The target is a DUF3768 domain-containing protein from uncultured Tateyamaria sp.

Target sequence: MPDKATQIIQDANDRFRRGEPGILGQIVLTLGIAGTLEETGGAPLDVIAIVQAFDTFTEDDGPYGTHEFGSFQFAGEACFWKIDLYDNRLECGSPEATDLSKTTRVLTIMLASEY

Starting nanobody sequence: QVQLVESGGGLVQAGGSLRLSCAVSGRTSNILTLGWFRQAPGKEREFVAGINTSDGSTYVADSAKGRFTISRDNAKNSVYLQMDSLKPEDTALYYCAASLYLILGDYISKRFVNYWGQGTQVTVSS

All structures and binding effects described here come from computation rather than experiment.

The first round mutates the binder from L to P at position 104 and Y to I at position 107, and is predicted to diminish binding sharply. Originally, these CDR3 residues hydrogen-bond through their backbones to target I27 and Q26, respectively, and L104 also lies against target I27, L29, P44 and I48. The variant cannot be placed reliably. Proline, which lacks an amide hydrogen, may disrupt the backbone pairing.

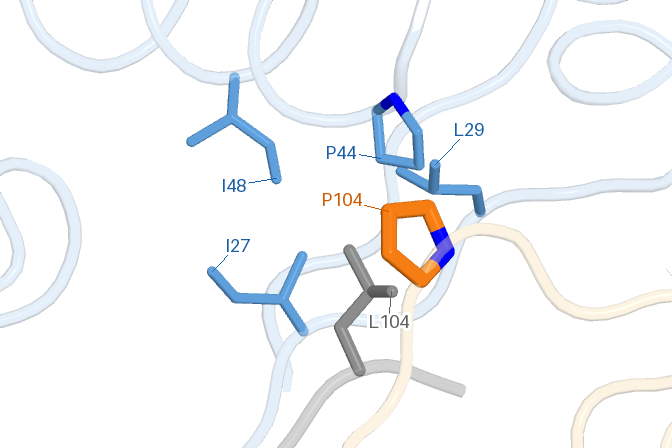
L to P at position 104, overlaid on the earlier pose, with the old side chain gray, the new one orange and target I27, L29, P44 and I48 blue. In every panel, a dashed line is a polar contact in that particular model; the text counts only contacts that most of the models share.

Changing L to V at position 102 and I to Y at position 103 ranks far lower than the parent sequence, still the starting design. Binder L102 pairs its backbone with target L29 and rests against it, while I103 only grazes that strand. With the variant's placement uncertain, neither mutation can be singled out.

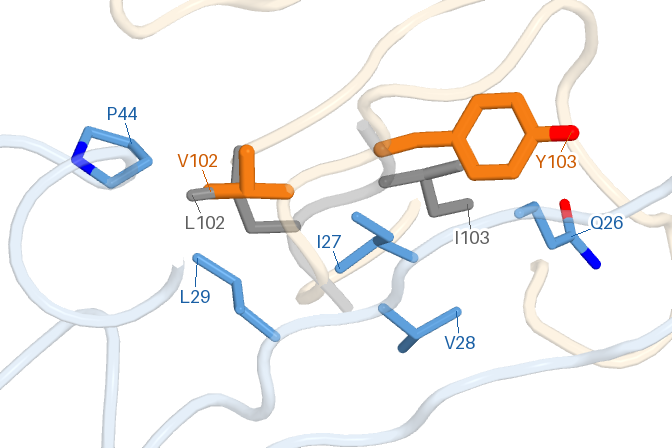
L to V at position 102 and I to Y at position 103, beside target Q26 to L29.

Round three combines L to I at position 32, Y to Q at position 101 and Y to M at position 107, and ranks lower. No dependable complex emerges. In the parent sequence, L32 meets target L31 and A34, and Y101 covers target V28 and T30, so altered shape or polarity may suit this largely nonpolar surface poorly.

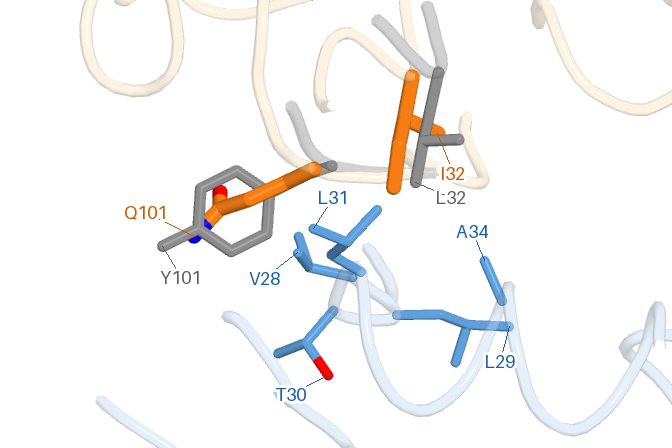
L to I at position 32 and Y to Q at position 101, near target V28, T30, L31 and A34.

Alone, L to H at position 102 is predicted to diminish binding greatly. The binding mode becomes uncertain, plausibly because a polar ring is a poor replacement for leucine against hydrophobic target L29.

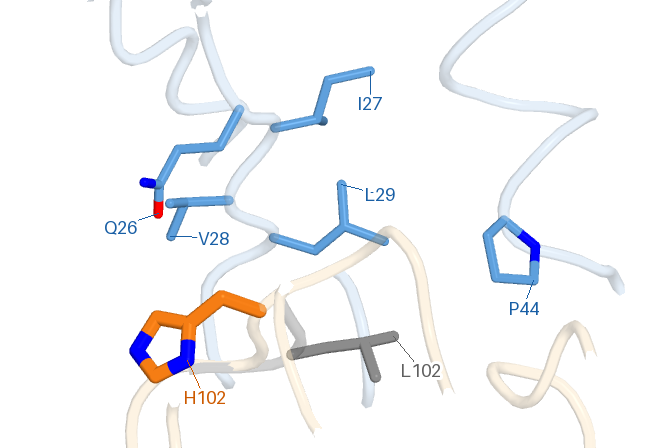
L to H at position 102, with target Q26 to L29 and P44.

Mutating S to A at position 109 is predicted to boost binding, and this variant becomes the parent sequence. Both residues touch target L90, so dropping the hydroxyl probably gives a better match to that nonpolar side chain without adding bulk.

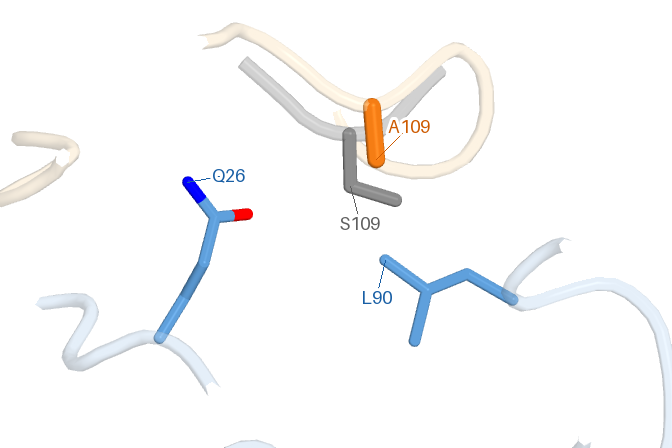
S to A at position 109, with target Q26 and L90.

Round six introduces I to V at position 103, Y to L at position 107 and A to L at position 109, and ranks far lower. Beforehand, binder I103 contacts target V28, Y107 contacts target Q26 and L90, and A109 also meets L90. Leucine at 109 might crowd this spot, but there is no trustworthy structure to confirm it.

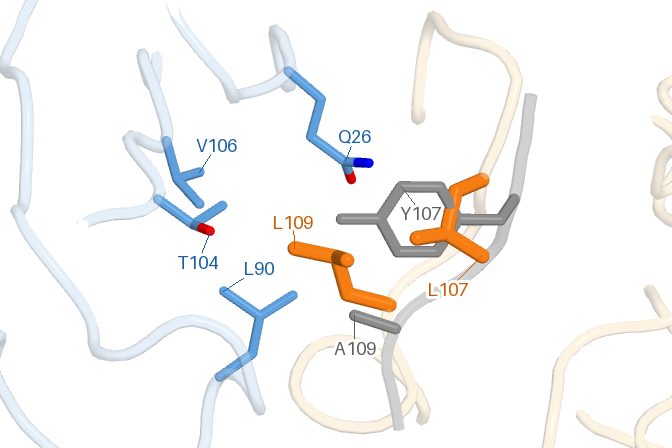
Y to L at position 107 and A to L at position 109, near target Q26 and L90.

Together, Y to F at position 101, L to V at position 102 and L to P at position 104 are predicted to diminish binding severely. The replaced residues line target I27 to T30, and the variant finds no clear position. As in round one, proline may upset the backbone pairing, although its effect is not isolated.

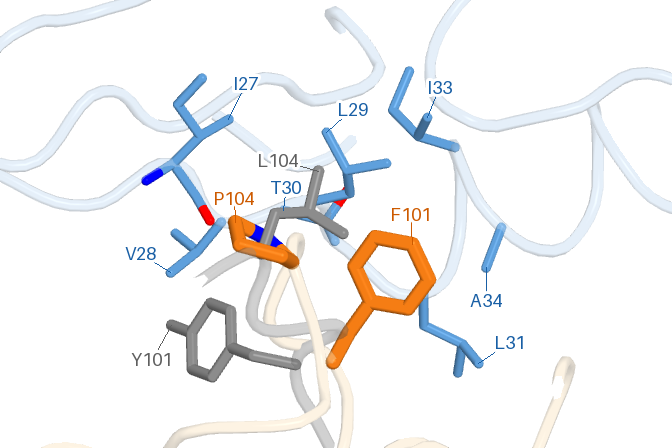
Y to F at position 101 and L to P at position 104, overlaid on the earlier pose beside target I27 to L31.

With L to P at position 32, Y to L at position 101 and F to I at position 112, the design ranks far lower and cannot be positioned with confidence. Binder L32 normally contacts target L31 and A34, while Y101 and F112 share target V28, so several hydrophobic contacts may suffer at once.

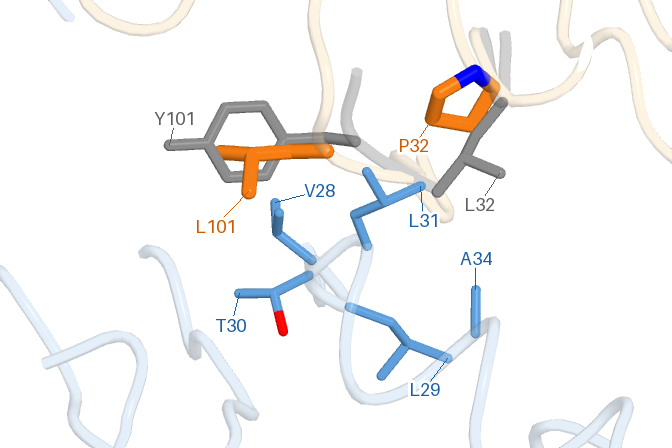
L to P at position 32 and Y to L at position 101, with target V28 to L31 and A34.

Round nine pairs L to D at position 32 with F to M at position 112 and ranks far lower. The complex is unresolved, but a carboxylate beside target L31 and A34 would likely be costly. Losing the aromatic ring against target V28 and V106 could also contribute.

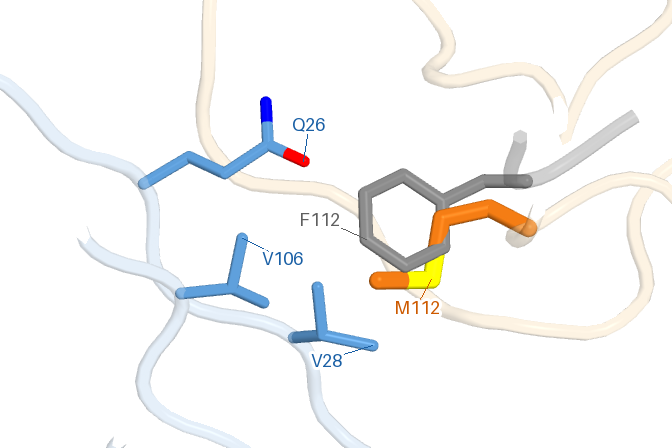
F to M at position 112, with target Q26, V28 and V106.

Changing L to H at position 100 and I to V at position 103 is predicted to boost binding, and both mutations are kept. Histidine settles against target L31, which leucine only brushed, and valine preserves the contact with target V28. The added packing may help, though either mutation could be responsible.

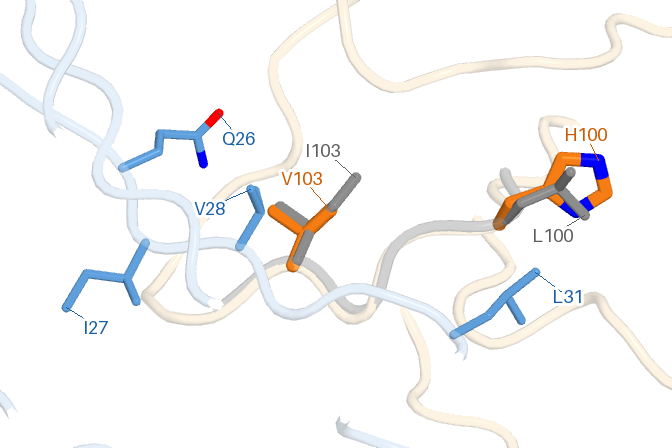
L to H at position 100 and I to V at position 103, near target V28 and L31.

In round eleven, S to Y at position 54 with Y to R at position 107 ranks higher, giving a new parent sequence. In CDR2, Y54 reaches target A43 and P44, where serine had no lasting contact. R107 keeps the backbone hydrogen bond to target Q26, bonds to the backbone of target N88 and lies against target L90. Elsewhere, binder D106 gains contact with target Q26 and H100 loses target L31. The longer reach of either new side chain may explain the gain.

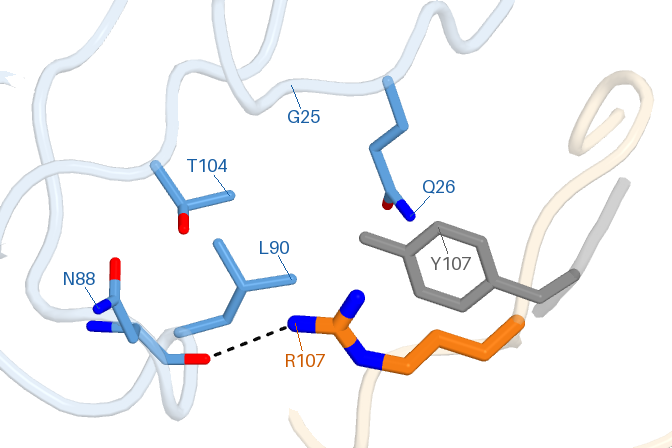
Y to R at position 107, with target Q26, N88 and L90.

Combining N to F at position 30 with F to L at position 112 leaves predicted binding about the same, and neither is kept. Binder position 30 touches target L31 either way. L112 holds target V28 but loses V106, a loss that is either minor or offset by F30.

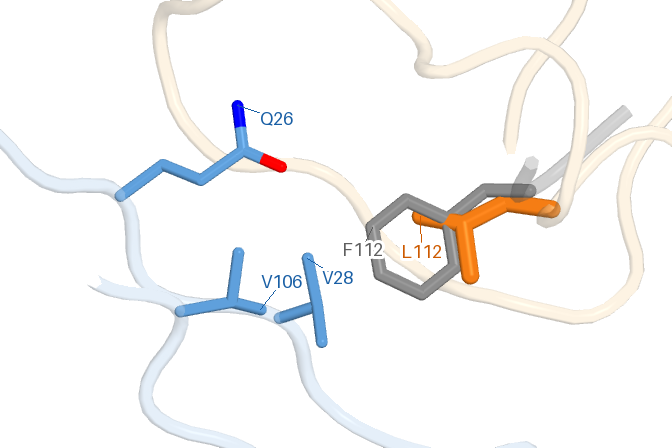
F to L at position 112, with target Q26, V28 and V106.

The pair Y to E at position 54 and D to G at position 106 is predicted to diminish binding markedly. Tyrosine's packing against target A43 and P44 dwindles to a faint touch on P44, and glycine scarcely reaches target Q26, which aspartate contacted. Lost packing and a more flexible loop are both plausible causes.

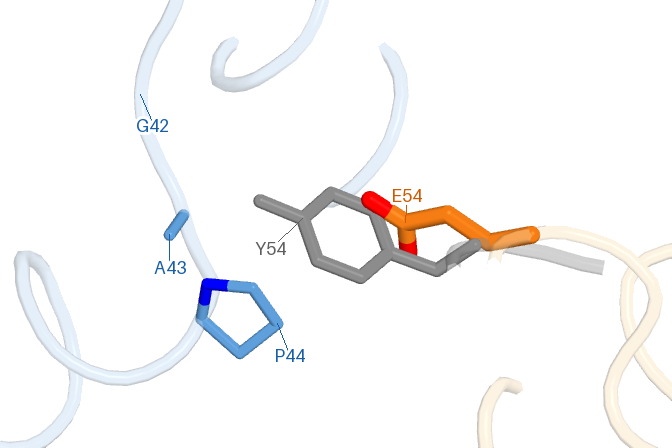
Y to E at position 54, with target G42, A43 and P44.

By itself, L to M at position 102 ranks about level with the parent sequence and is not adopted. Methionine retains the backbone pairing and packing with target L29, consistent with a need for a nonpolar side chain here. Binder H100 gains a backbone hydrogen bond with target L31, while Y54 loses target A43.

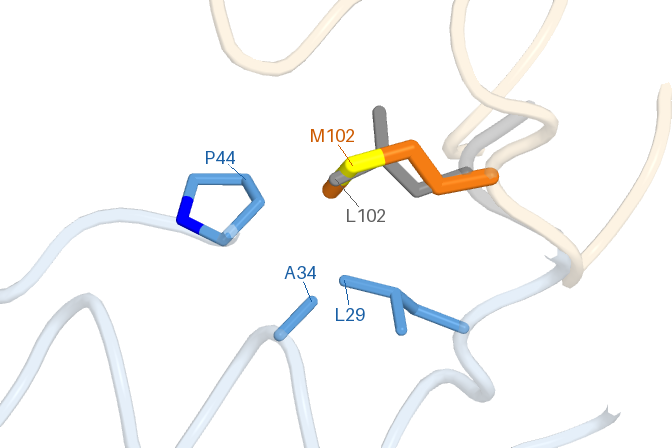
L to M at position 102, with target L29, A34 and P44.

Round fifteen, L to T at position 32, ranks far lower. Shorter and more polar, threonine hardly reaches target L31 and A34, against which leucine sits. This single mutation suggests that the packing matters, in keeping with the lower rank of each earlier variant that replaced binder L32.

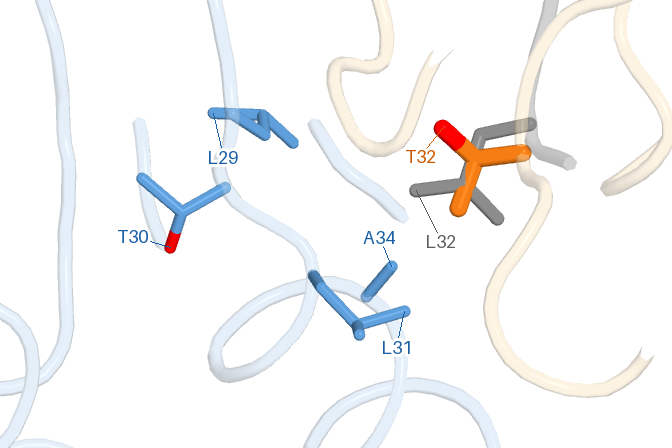
L to T at position 32, near target L31 and A34.

Introducing N to L at position 52, Y to L at position 101 and L to M at position 102 is predicted to boost binding, and all three enter the parent sequence. Binder position 52 makes no persistent target contact before or after, L101 keeps target V28 and T30, and M102 adds target P44 to its L29 contact. Binder H100 regains packing with target L31 and the L104 backbone bonds to target Q26, while Y54 and D106 lose target A43 and Q26, respectively. Methionine alone was neutral, so the other mutations or the combination probably matter, but the contacts do not show how.

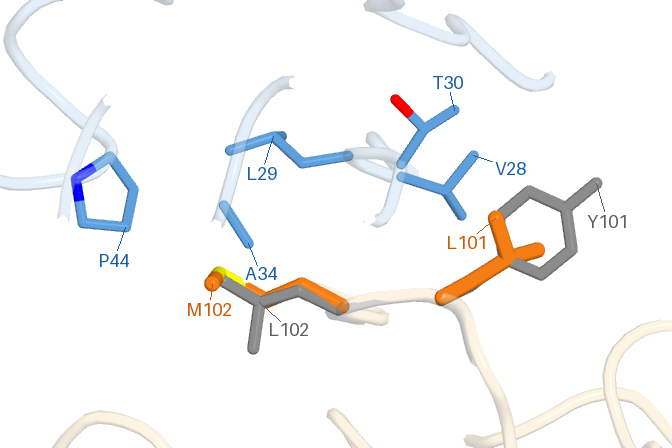
Y to L at position 101 and L to M at position 102, with target V28 to T30 and P44.

Reverting H to L at position 100 makes little difference to the ranking, and the parent sequence stands. Leucine only skims target L31, binder R107 loses target N88 and L90, and binder R111 loses its hydrogen bond to the backbone of target E91. These losses do not explain the even result, which suggests that histidine is dispensable in this background.

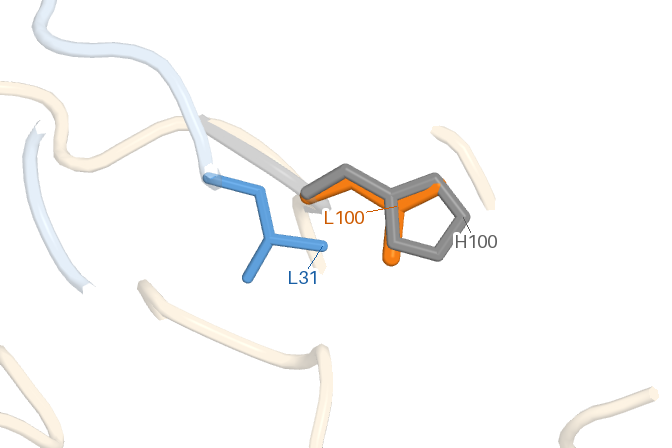
H to L at position 100, beside target L31.

The best design comes from round sixteen and ranks far higher than the start, with a confidently predicted interface. It carries the new residues L52, Y54, H100, L101, M102, V103, R107 and A109.

Final sequence: QVQLVESGGGLVQAGGSLRLSCAVSGRTSNILTLGWFRQAPGKEREFVAGILTYDGSTYVADSAKGRFTISRDNAKNSVYLQMDSLKPEDTALYYCAASHLMVLGDRIAKRFVNYWGQGTQVTVSS

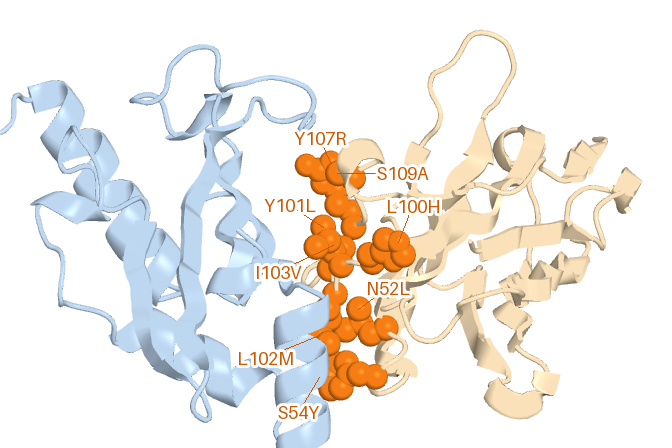
The final complex, with the target pale blue, the binder pale orange and side chains that differ from the start as orange spheres.

The predictions favor a binder whose CDR3 backbone, at positions 102 and 104, pairs with the target strand at L29 and I27, surrounded by nonpolar packing. That means L or M at 102, L at 104, L or Y at 101 over target V28 and T30, V or I at 103, and L at 32 against target L31 and A34. Binder F112 covers target V28 and V106, although L is tolerated there alongside F30. Around the target loop from N88 to E91, the favored design has a small A at 109, with R107 and the unvaried R111 hydrogen-bonding to the target backbone. Binder Y54, favored together with R107, extends the interface to target P44.

The clearest things to avoid are T at binder position 32 and H at 102, each predicted to diminish binding greatly on its own. P at 104, P or D at 32, L at 109, and E at 54 with G at 106 also look unfavorable, though they appear only in combinations.